# Reshaping an antibody interface with a Gemella DUF1292 protein

The starting design is an antibody Fv that meets its target, a DUF1292 domain-containing protein from Gemella, mainly through the heavy-chain loops. All structures and binding effects here are predictions, not measurements, and may be mistaken.

Target: MISEKFKEYIFIDEENDIIKGRMVRYRFPNGYGASVIEGEDSYGLELLVLEFSESDYGDTATEFTDDVMGFIDDEELDEILERISRLGEDGKEDS

Starting design: VH: EVQLVESGGGVVQPGGSLRLSCAASGFTFSFAAMHWVRQAPGKGLEWVSVIQYTGIRKYYADSVKGRFSISRDDSKNSLYLQMNSLRTEDTALYYCAKETGIYEYDTFSYYYFLGVWGQGTTVTVSS VL: QSVLTQPPSASGTPGQRVTISCSGSSSIIGRYDINWYQQLPGTAPKLLIYSDNKRASGVPDRFSGSKSGTSASLAISGLQSEDEADYYCAALGEGGIGVFGGGTKLTVL

Modelled complex:
Amino acid sequence: MISEKFKEYIFIDEENDIIKGRMVRYRFPNGYGASVIEGEDSYGLELLVLEFSESDYGDTATEFTDDVMGFIDDEELDEILERISRLGEDGKEDS
Amino acid sequence: EVQLVESGGGVVQPGGSLRLSCAASGFTFSFAAMHWVRQAPGKGLEWVSVIQYTGIRKYYADSVKGRFSISRDDSKNSLYLQMNSLRTEDTALYYCAKETGIYEYDTFSYYYFLGVWGQGTTVTVSS
Amino acid sequence: QSVLTQPPSASGTPGQRVTISCSGSSSIIGRYDINWYQQLPGTAPKLLIYSDNKRASGVPDRFSGSKSGTSASLAISGLQSEDEADYYCAALGEGGIGVFGGGTKLTVL
Repeated sequence: MISEKFKEYIFIDEENDIIKGRMVRYRFPNGYGASVIEGEDSYGLELLVLEFSESDYGDTATEFTDDVMGFIDDEELDEILERISRLGEDGKEDS
Repeated sequence: EVQLVESGGGVVQPGGSLRLSCAASGFTFSFAAMHWVRQAPGKGLEWVSVIQYTGIRKYYADSVKGRFSISRDDSKNSLYLQMNSLRTEDTALYYCAKETGIYEYDTFSYYYFLGVWGQGTTVTVSS
Repeated sequence: QSVLTQPPSASGTPGQRVTISCSGSSSIIGRYDINWYQQLPGTAPKLLIYSDNKRASGVPDRFSGSKSGTSASLAISGLQSEDEADYYCAALGEGGIGVFGGGTKLTVL
């Protein structure tokens, strides 16, 4: 659940007794991020897309999904984090 | 509003092939795992296949393994099911379904189900 | 054959309580959340219950779910004519692999 490619963007890495496991949160320069958990009862890696407009901890990014993502493995995590890190790039204003 | 619209159903002979499509809208397609579920006339629901977010991980029911292939094209918001070596028992209404997850803040609990379904496309395999 | 077994039919009269069972192995029912879907005639299924006992949005509180050991149950109290439908227990297992019970046709007499 630690992405070597994106590890510099980790701002929370903690054990959590409620999930009986680990939670890692990423914050990207584009204002989005991810909360990734793996606990005793989780379905693989579980991921919530975050936005940071109202808190530094992050809130669900409802403009992209109301959902959470489950059944993720470590190989898929890197690609999903890449997708989140690129949210908003389609609207480039420099041209 | 989330919508799923299946197409590509029809009548084919045993041994034939069909390709089903599912057009998705109202959500970020690349952030959703997608499923096919079928229902033979007068029968129950049978799960057929899932494709995960990246398209790398795919799983199939034993009844279709080696004959059916699930794929996705995120640039077109589309899910596909290639059906080869069709048999009469493959006759069914085929649904596209979006996996949905919800998060419960107080318990850090995540729950998963098939939350959005299309209306289905009919496949008839008959000689 | 389904790995989740349901009775093929159930019936009741308006106002009564009906239960629909779902049985399976401990490797499925004991390990994964059980969801319940309602399918009205001629329509796509819709989520009724998730995570064994939680009602989906808009589902009346007369619908309830439970799970114990290798058995799950859907209960409908205050039975109404519009409850006449097919009901499926289901799970998403490892990798997101799905399974459905065989379904139960509920008739309101």

H: and L: mark the heavy and light chains, target residues have no prefix, and numbering is sequential along each chain.

In CDR-H1, H:F31 nestles among F64, M69, R83, I84 and L87. CDR-H2 faces an acidic patch, where H:R57 pairs with D73 and E76, while framework residue H:D74 pairs with R83. CDR-H3 spreads aromatic rings from I18 to F71, and CDR-L1 meets Y43. Each mutant is compared with the working design, the best so far.

## H:Q52R/L:D33G

This pair is expected to enhance affinity and becomes the working design. In CDR-H2, glutamine only grazed the target, whereas the longer arginine hydrogen-bonds to the G70 backbone and lies against F71. L:G33 keeps the backbone hydrogen bond to Y43. The arginine's reach may explain the gain, as may removing an aspartate near an acidic target.

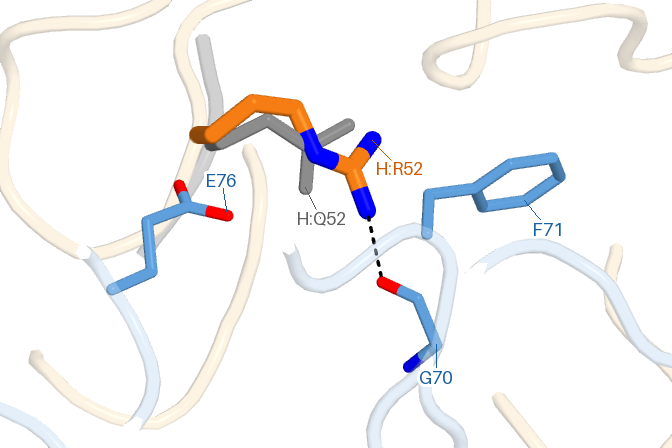
H:Q52R beside G70, F71 and E76, with the old side chain gray, the new one orange and target residues blue. Throughout, dashed lines are the polar contacts of just the one model drawn; the discussion ignores those that don't recur across predictions.

## H:F29R/H:E99D

The mutant ranks lower. Position H:29 makes no lasting contact with either side chain, and shortening H:E99 removes a faint touch on F71. H:F31 loses V49 and L87, so replacing the nearby phenylalanine may disturb CDR-H1.

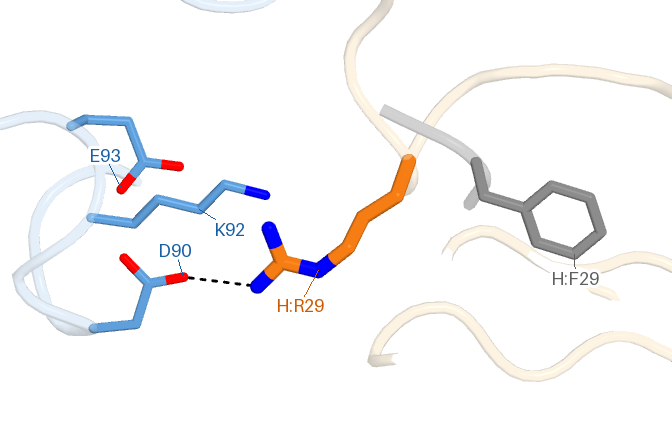
H:F29R with D90, K92 and E93.

## H:Y110F/H:Y112S

Predicted affinity is about unchanged. Serine gives up the broad contacts of H:Y112 and its hydrogen bond to E46. The Fv repositions, however, and H:F110 leaves I37, L47 and L48 to cover G70 and F71, perhaps compensating.

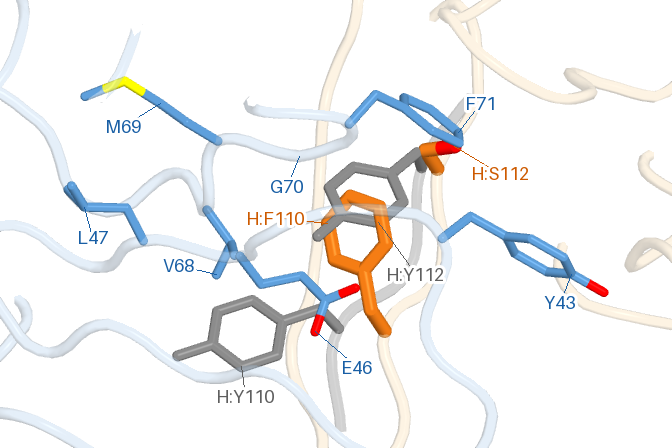
H:Y110F/H:Y112S among Y43, E46, V68, G70 and F71.

## H:G101I/H:Y105H

These CDR-H3 substitutions leave the ranking much the same. Isoleucine rests against V68 and M69, where glycine had little contact, and histidine reaches T60. Losses at N16 and L48 elsewhere in the loop may offset these additions.

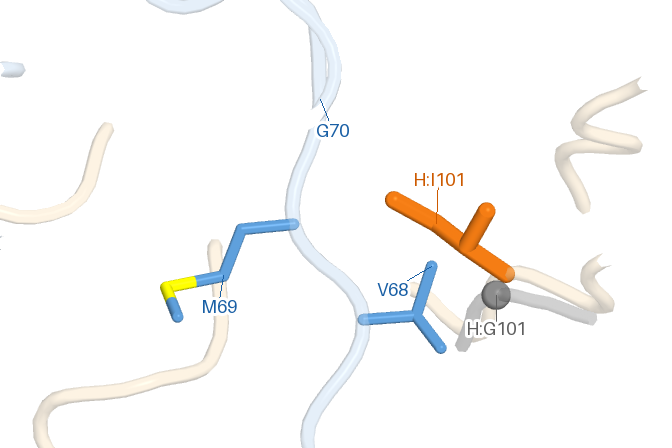
H:G101I beside V68, M69 and G70.

## H:R57D/H:K98P/L:G96R

The modelled interface deteriorates. H:R57 formed salt bridges with D73 and E76 and hydrogen-bonded to the F71 backbone; aspartate instead brings negative charge to those acids. Repulsion is a likely cause, though proline, which loses a faint contact with D66, could also distort CDR-H3. Position L:96 only brushes F71 either way.

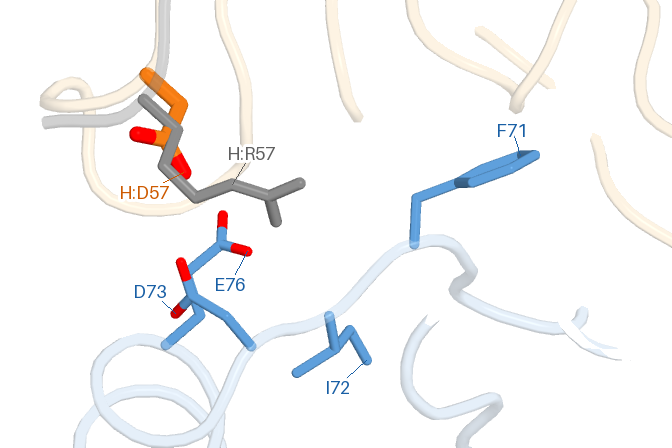
H:R57D with F71, I72, D73 and E76.

## H:Y110I/L:G93Y

The ranking holds roughly steady. Isoleucine keeps E46 and V68 but drops I37, L47 and L48, suggesting that a ring is dispensable here. The new CDR-L3 tyrosine hardly engages F71, much like the glycine before it.

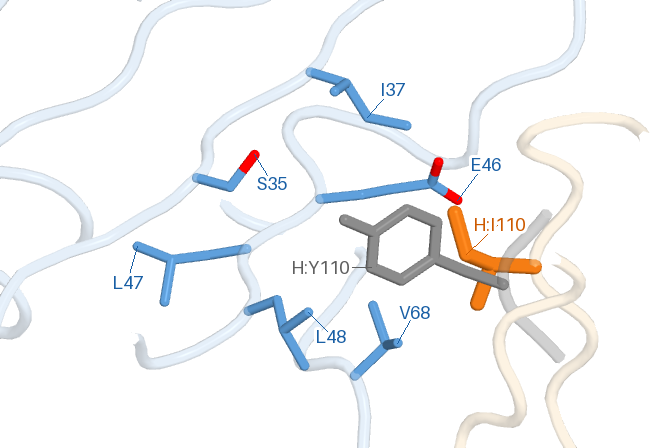
H:Y110I with I37, E46, L47, L48 and V68.

## H:Y103R/L:I29F

The modelled interface improves, and both substitutions carry forward. Tyrosine leaned on L48; arginine keeps that contact, adds V68 and hydrogen-bonds to T60. Its long stem and polar tip plausibly suit this mixed surface. H:G101 also gains a backbone hydrogen bond with V68. Position L:29 stays clear of the target, though it could act indirectly.

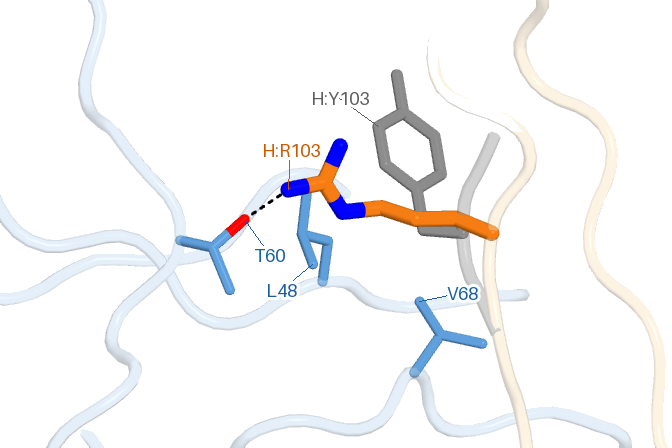
H:Y103R beside L48, T60 and V68.

## H:T28L/L:R31T

Little change in affinity is predicted. Leucine trades a hydrogen bond to the F64 backbone for nonpolar contact with that residue. Threonine gives up the hydrogen bonds of L:R31 to S42 and Y43, so these do not appear essential.

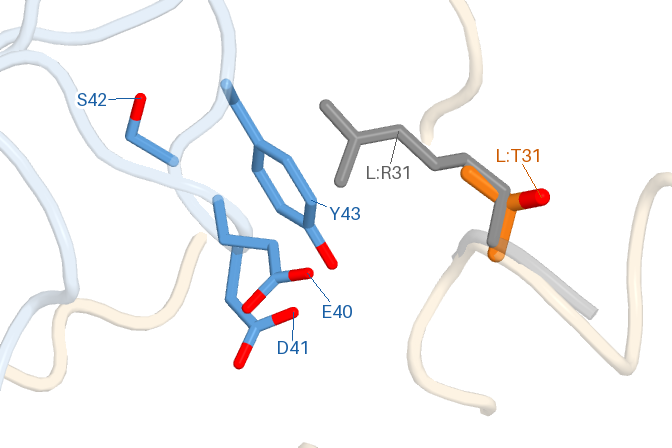
L:R31T with E40, D41, S42 and Y43.

## H:R103Y/L:E94D

This combination is expected to reduce affinity. Restoring tyrosine keeps L48 but forfeits V68 and the T60 hydrogen bond, and H:F108 loses I19 and M23. L:D94 merely grazes F71, where glutamate had no stable contact. The result supports a contribution from H:R103 without isolating it.

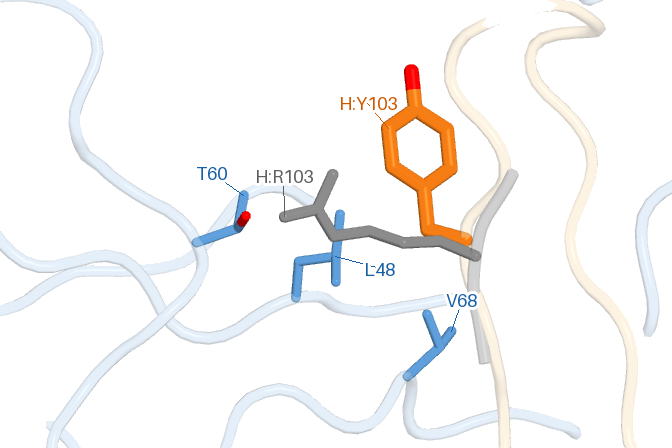
H:R103Y with L48, T60 and V68.

## H:F31W/H:R103I

The mutant falls below the working design. Tryptophan keeps V49, M69, R83 and I84 but loses T65 and L87, perhaps because it is too bulky for the phenylalanine's niche. Isoleucine at H:103 retains only V68, although H:Y105 takes over hydrogen bonding to T60. Either substitution could be responsible.

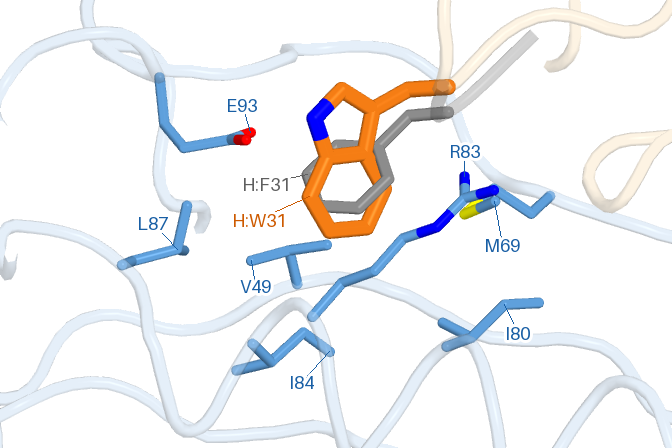
H:F31W among V49, M69, R83, I84 and L87.

## H:K98R/H:F108H

Predicted affinity drops. Arginine preserves the lysine's salt bridge with D67, but histidine keeps only I19 of the I18, I19 and M23 patch that H:F108 covered. A smaller, more polar ring probably suits these hydrophobic side chains less well.

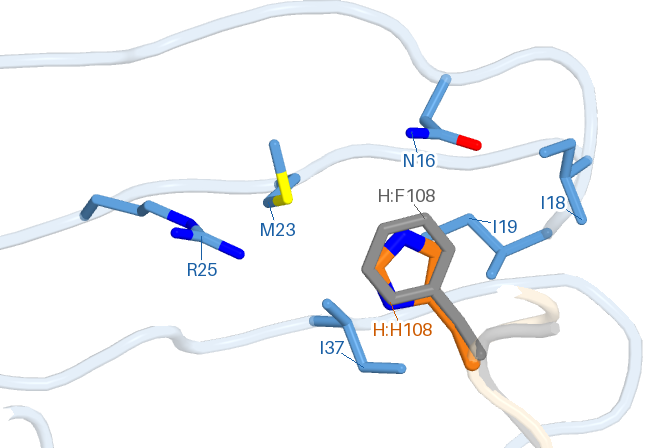
H:F108H beside I18, I19 and M23.

## H:Y53Q/H:Y105D/L:G95H

This mutant ranks higher and becomes the working design. Glutamine keeps M69 and the backbone hydrogen bond to R83, while giving up I72, I80 and a hydrogen bond to G70. Its neighbors adjust: H:T54 gains I80 and a hydrogen bond to E76, and H:I56 meets E75, though H:R57 loses its bond to F71.

The slimmer side chain may let CDR-H2 settle against the helix. Positions H:105 and L:95 have little or no target contact before or after, but cannot be ruled out as contributors.

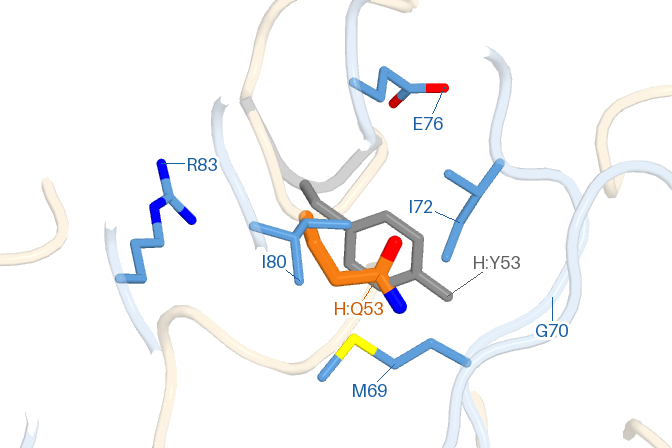
H:Y53Q with M69, G70, I72, E76, I80 and R83.

## H:R103F/H:Y112F

The modelled interface is about as good as before. H:F103 exchanges the T60 hydrogen bond for contact with L48, while H:F112 keeps the tyrosine's footprint without its hydrogen bond to E46. New CDR-H3 contacts with D66 may compensate, so neither bond looks indispensable.

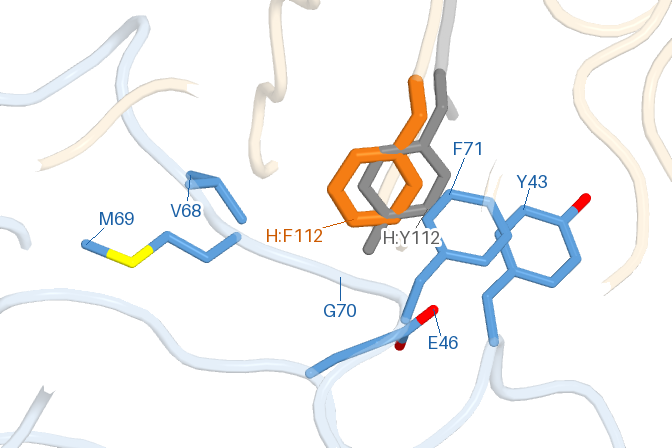
H:Y112F among Y43, E46, V68, M69, G70 and F71.

## H:R52W/L:H95G

A large loss of affinity is predicted. Tryptophan still meets F71 and adds E76, but its backbone hydrogen bond goes to F71 instead of G70, and H:R57 swaps its E75 salt bridge for E76. Position L:95 remains marginal. The contacts do not explain so large a drop; losing positive charge near the acidic patch may matter.

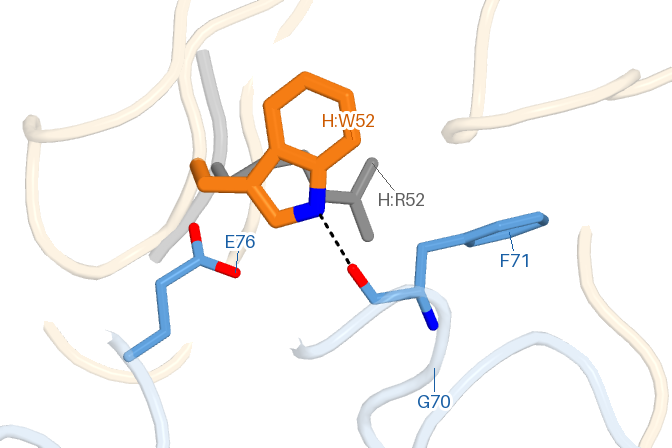
H:R52W beside G70, F71 and E76.

## H:F31Y/H:Q53W

The modelled interface deteriorates sharply. Tyrosine gains R83 but loses T65, I84 and L87, as though its hydroxyl fits poorly in this largely nonpolar niche. Tryptophan reaches I72 and I80 but loses the backbone hydrogen bond to R83. Both add bulk around M69, which may crowd the site.

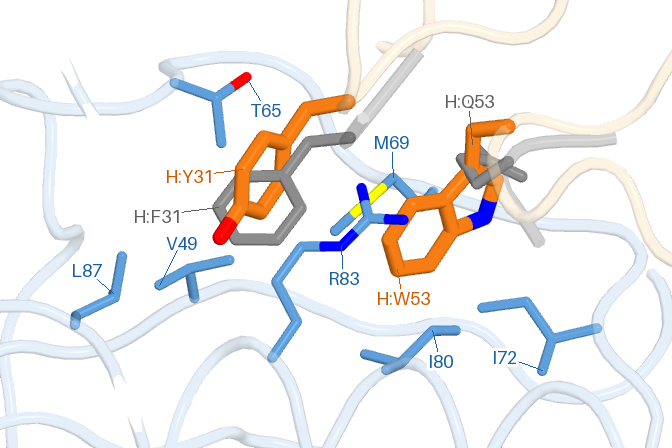
H:F31Y/H:Q53W with V49, T65, M69, I72, I80, R83 and L87.

## H:T107H/H:Y110H

The two histidines rank about level with the working design. H:H107 only skims I18, as threonine did. H:H110 keeps I37, E46 and V68 and adds a hydrogen bond to E46, with no evident benefit.

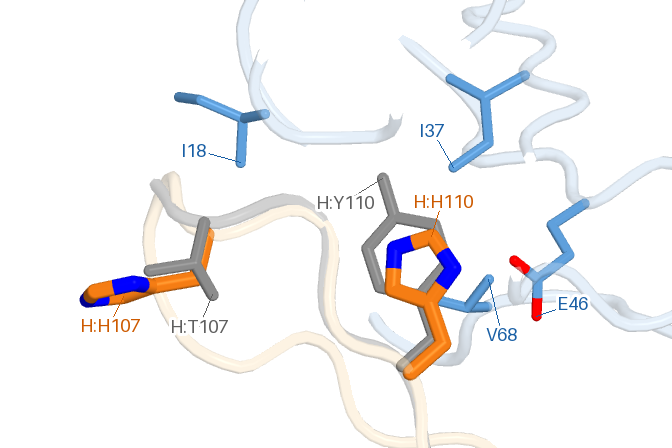
H:T107H/H:Y110H with I18, I37, E46 and V68.

## H:R57F/H:Y112L

Affinity is expected to fall steeply. Phenylalanine lies against D73, E75 and E76 but cannot form the arginine's salt bridges. Leucine keeps only G70 and F71 from the tyrosine's broad footprint. Both losses may count, although serine at H:112 was tolerated when the Fv repositioned.

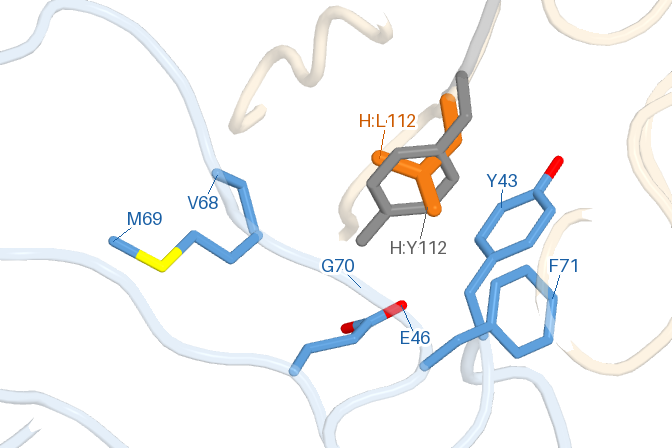
H:Y112L with Y43, E46, V68, M69, G70 and F71.

## The final design

The best design carries H:Q52R/H:Y53Q/H:Y103R/H:Y105D and L:I29F/L:D33G/L:G95H. It ranks far higher than the start, and its interface is predicted with confidence.

Final design: VH: EVQLVESGGGVVQPGGSLRLSCAASGFTFSFAAMHWVRQAPGKGLEWVSVIRQTGIRKYYADSVKGRFSISRDDSKNSLYLQMNSLRTEDTALYYCAKETGIREDDTFSYYYFLGVWGQGTTVTVSS VL: QSVLTQPPSASGTPGQRVTISCSGSSSIFGRYGINWYQQLPGTAPKLLIYSDNKRASGVPDRFSGSKSGTSASLAISGLQSEDEADYYCAALGEHGIGVFGGGTKLTVL

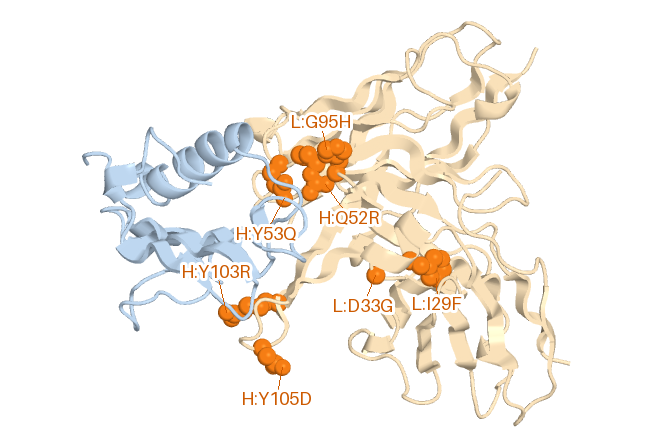
The final complex, with the target pale blue, the binder pale orange and side chains that differ from the start as orange spheres.

## What this target wants

Because substitutions came in groups, each preference is an inference. The predictions favor arginines in CDR-H2: H:R52 against G70 and F71, and H:R57 at the D73, E75 and E76 patch. They also favor phenylalanine on two hydrophobic surfaces, with H:F31 among V49, M69, I84 and L87, and H:F108 on I19 and M23.

Glutamine appears to suit H:53. Arginine suits H:103, although phenylalanine is tolerated alongside H:Y112F. A tyrosine or phenylalanine at H:112 covers Y43, E46 and V68 through F71, while H:110 accepts varied side chains.

The predictions argue against an acid or aromatic ring at H:57, tryptophan at H:52 or H:53, larger rings at H:31 and histidine at H:108. Extra contacts alone do not reliably improve predicted affinity; matching charge and size to each patch seems to matter more.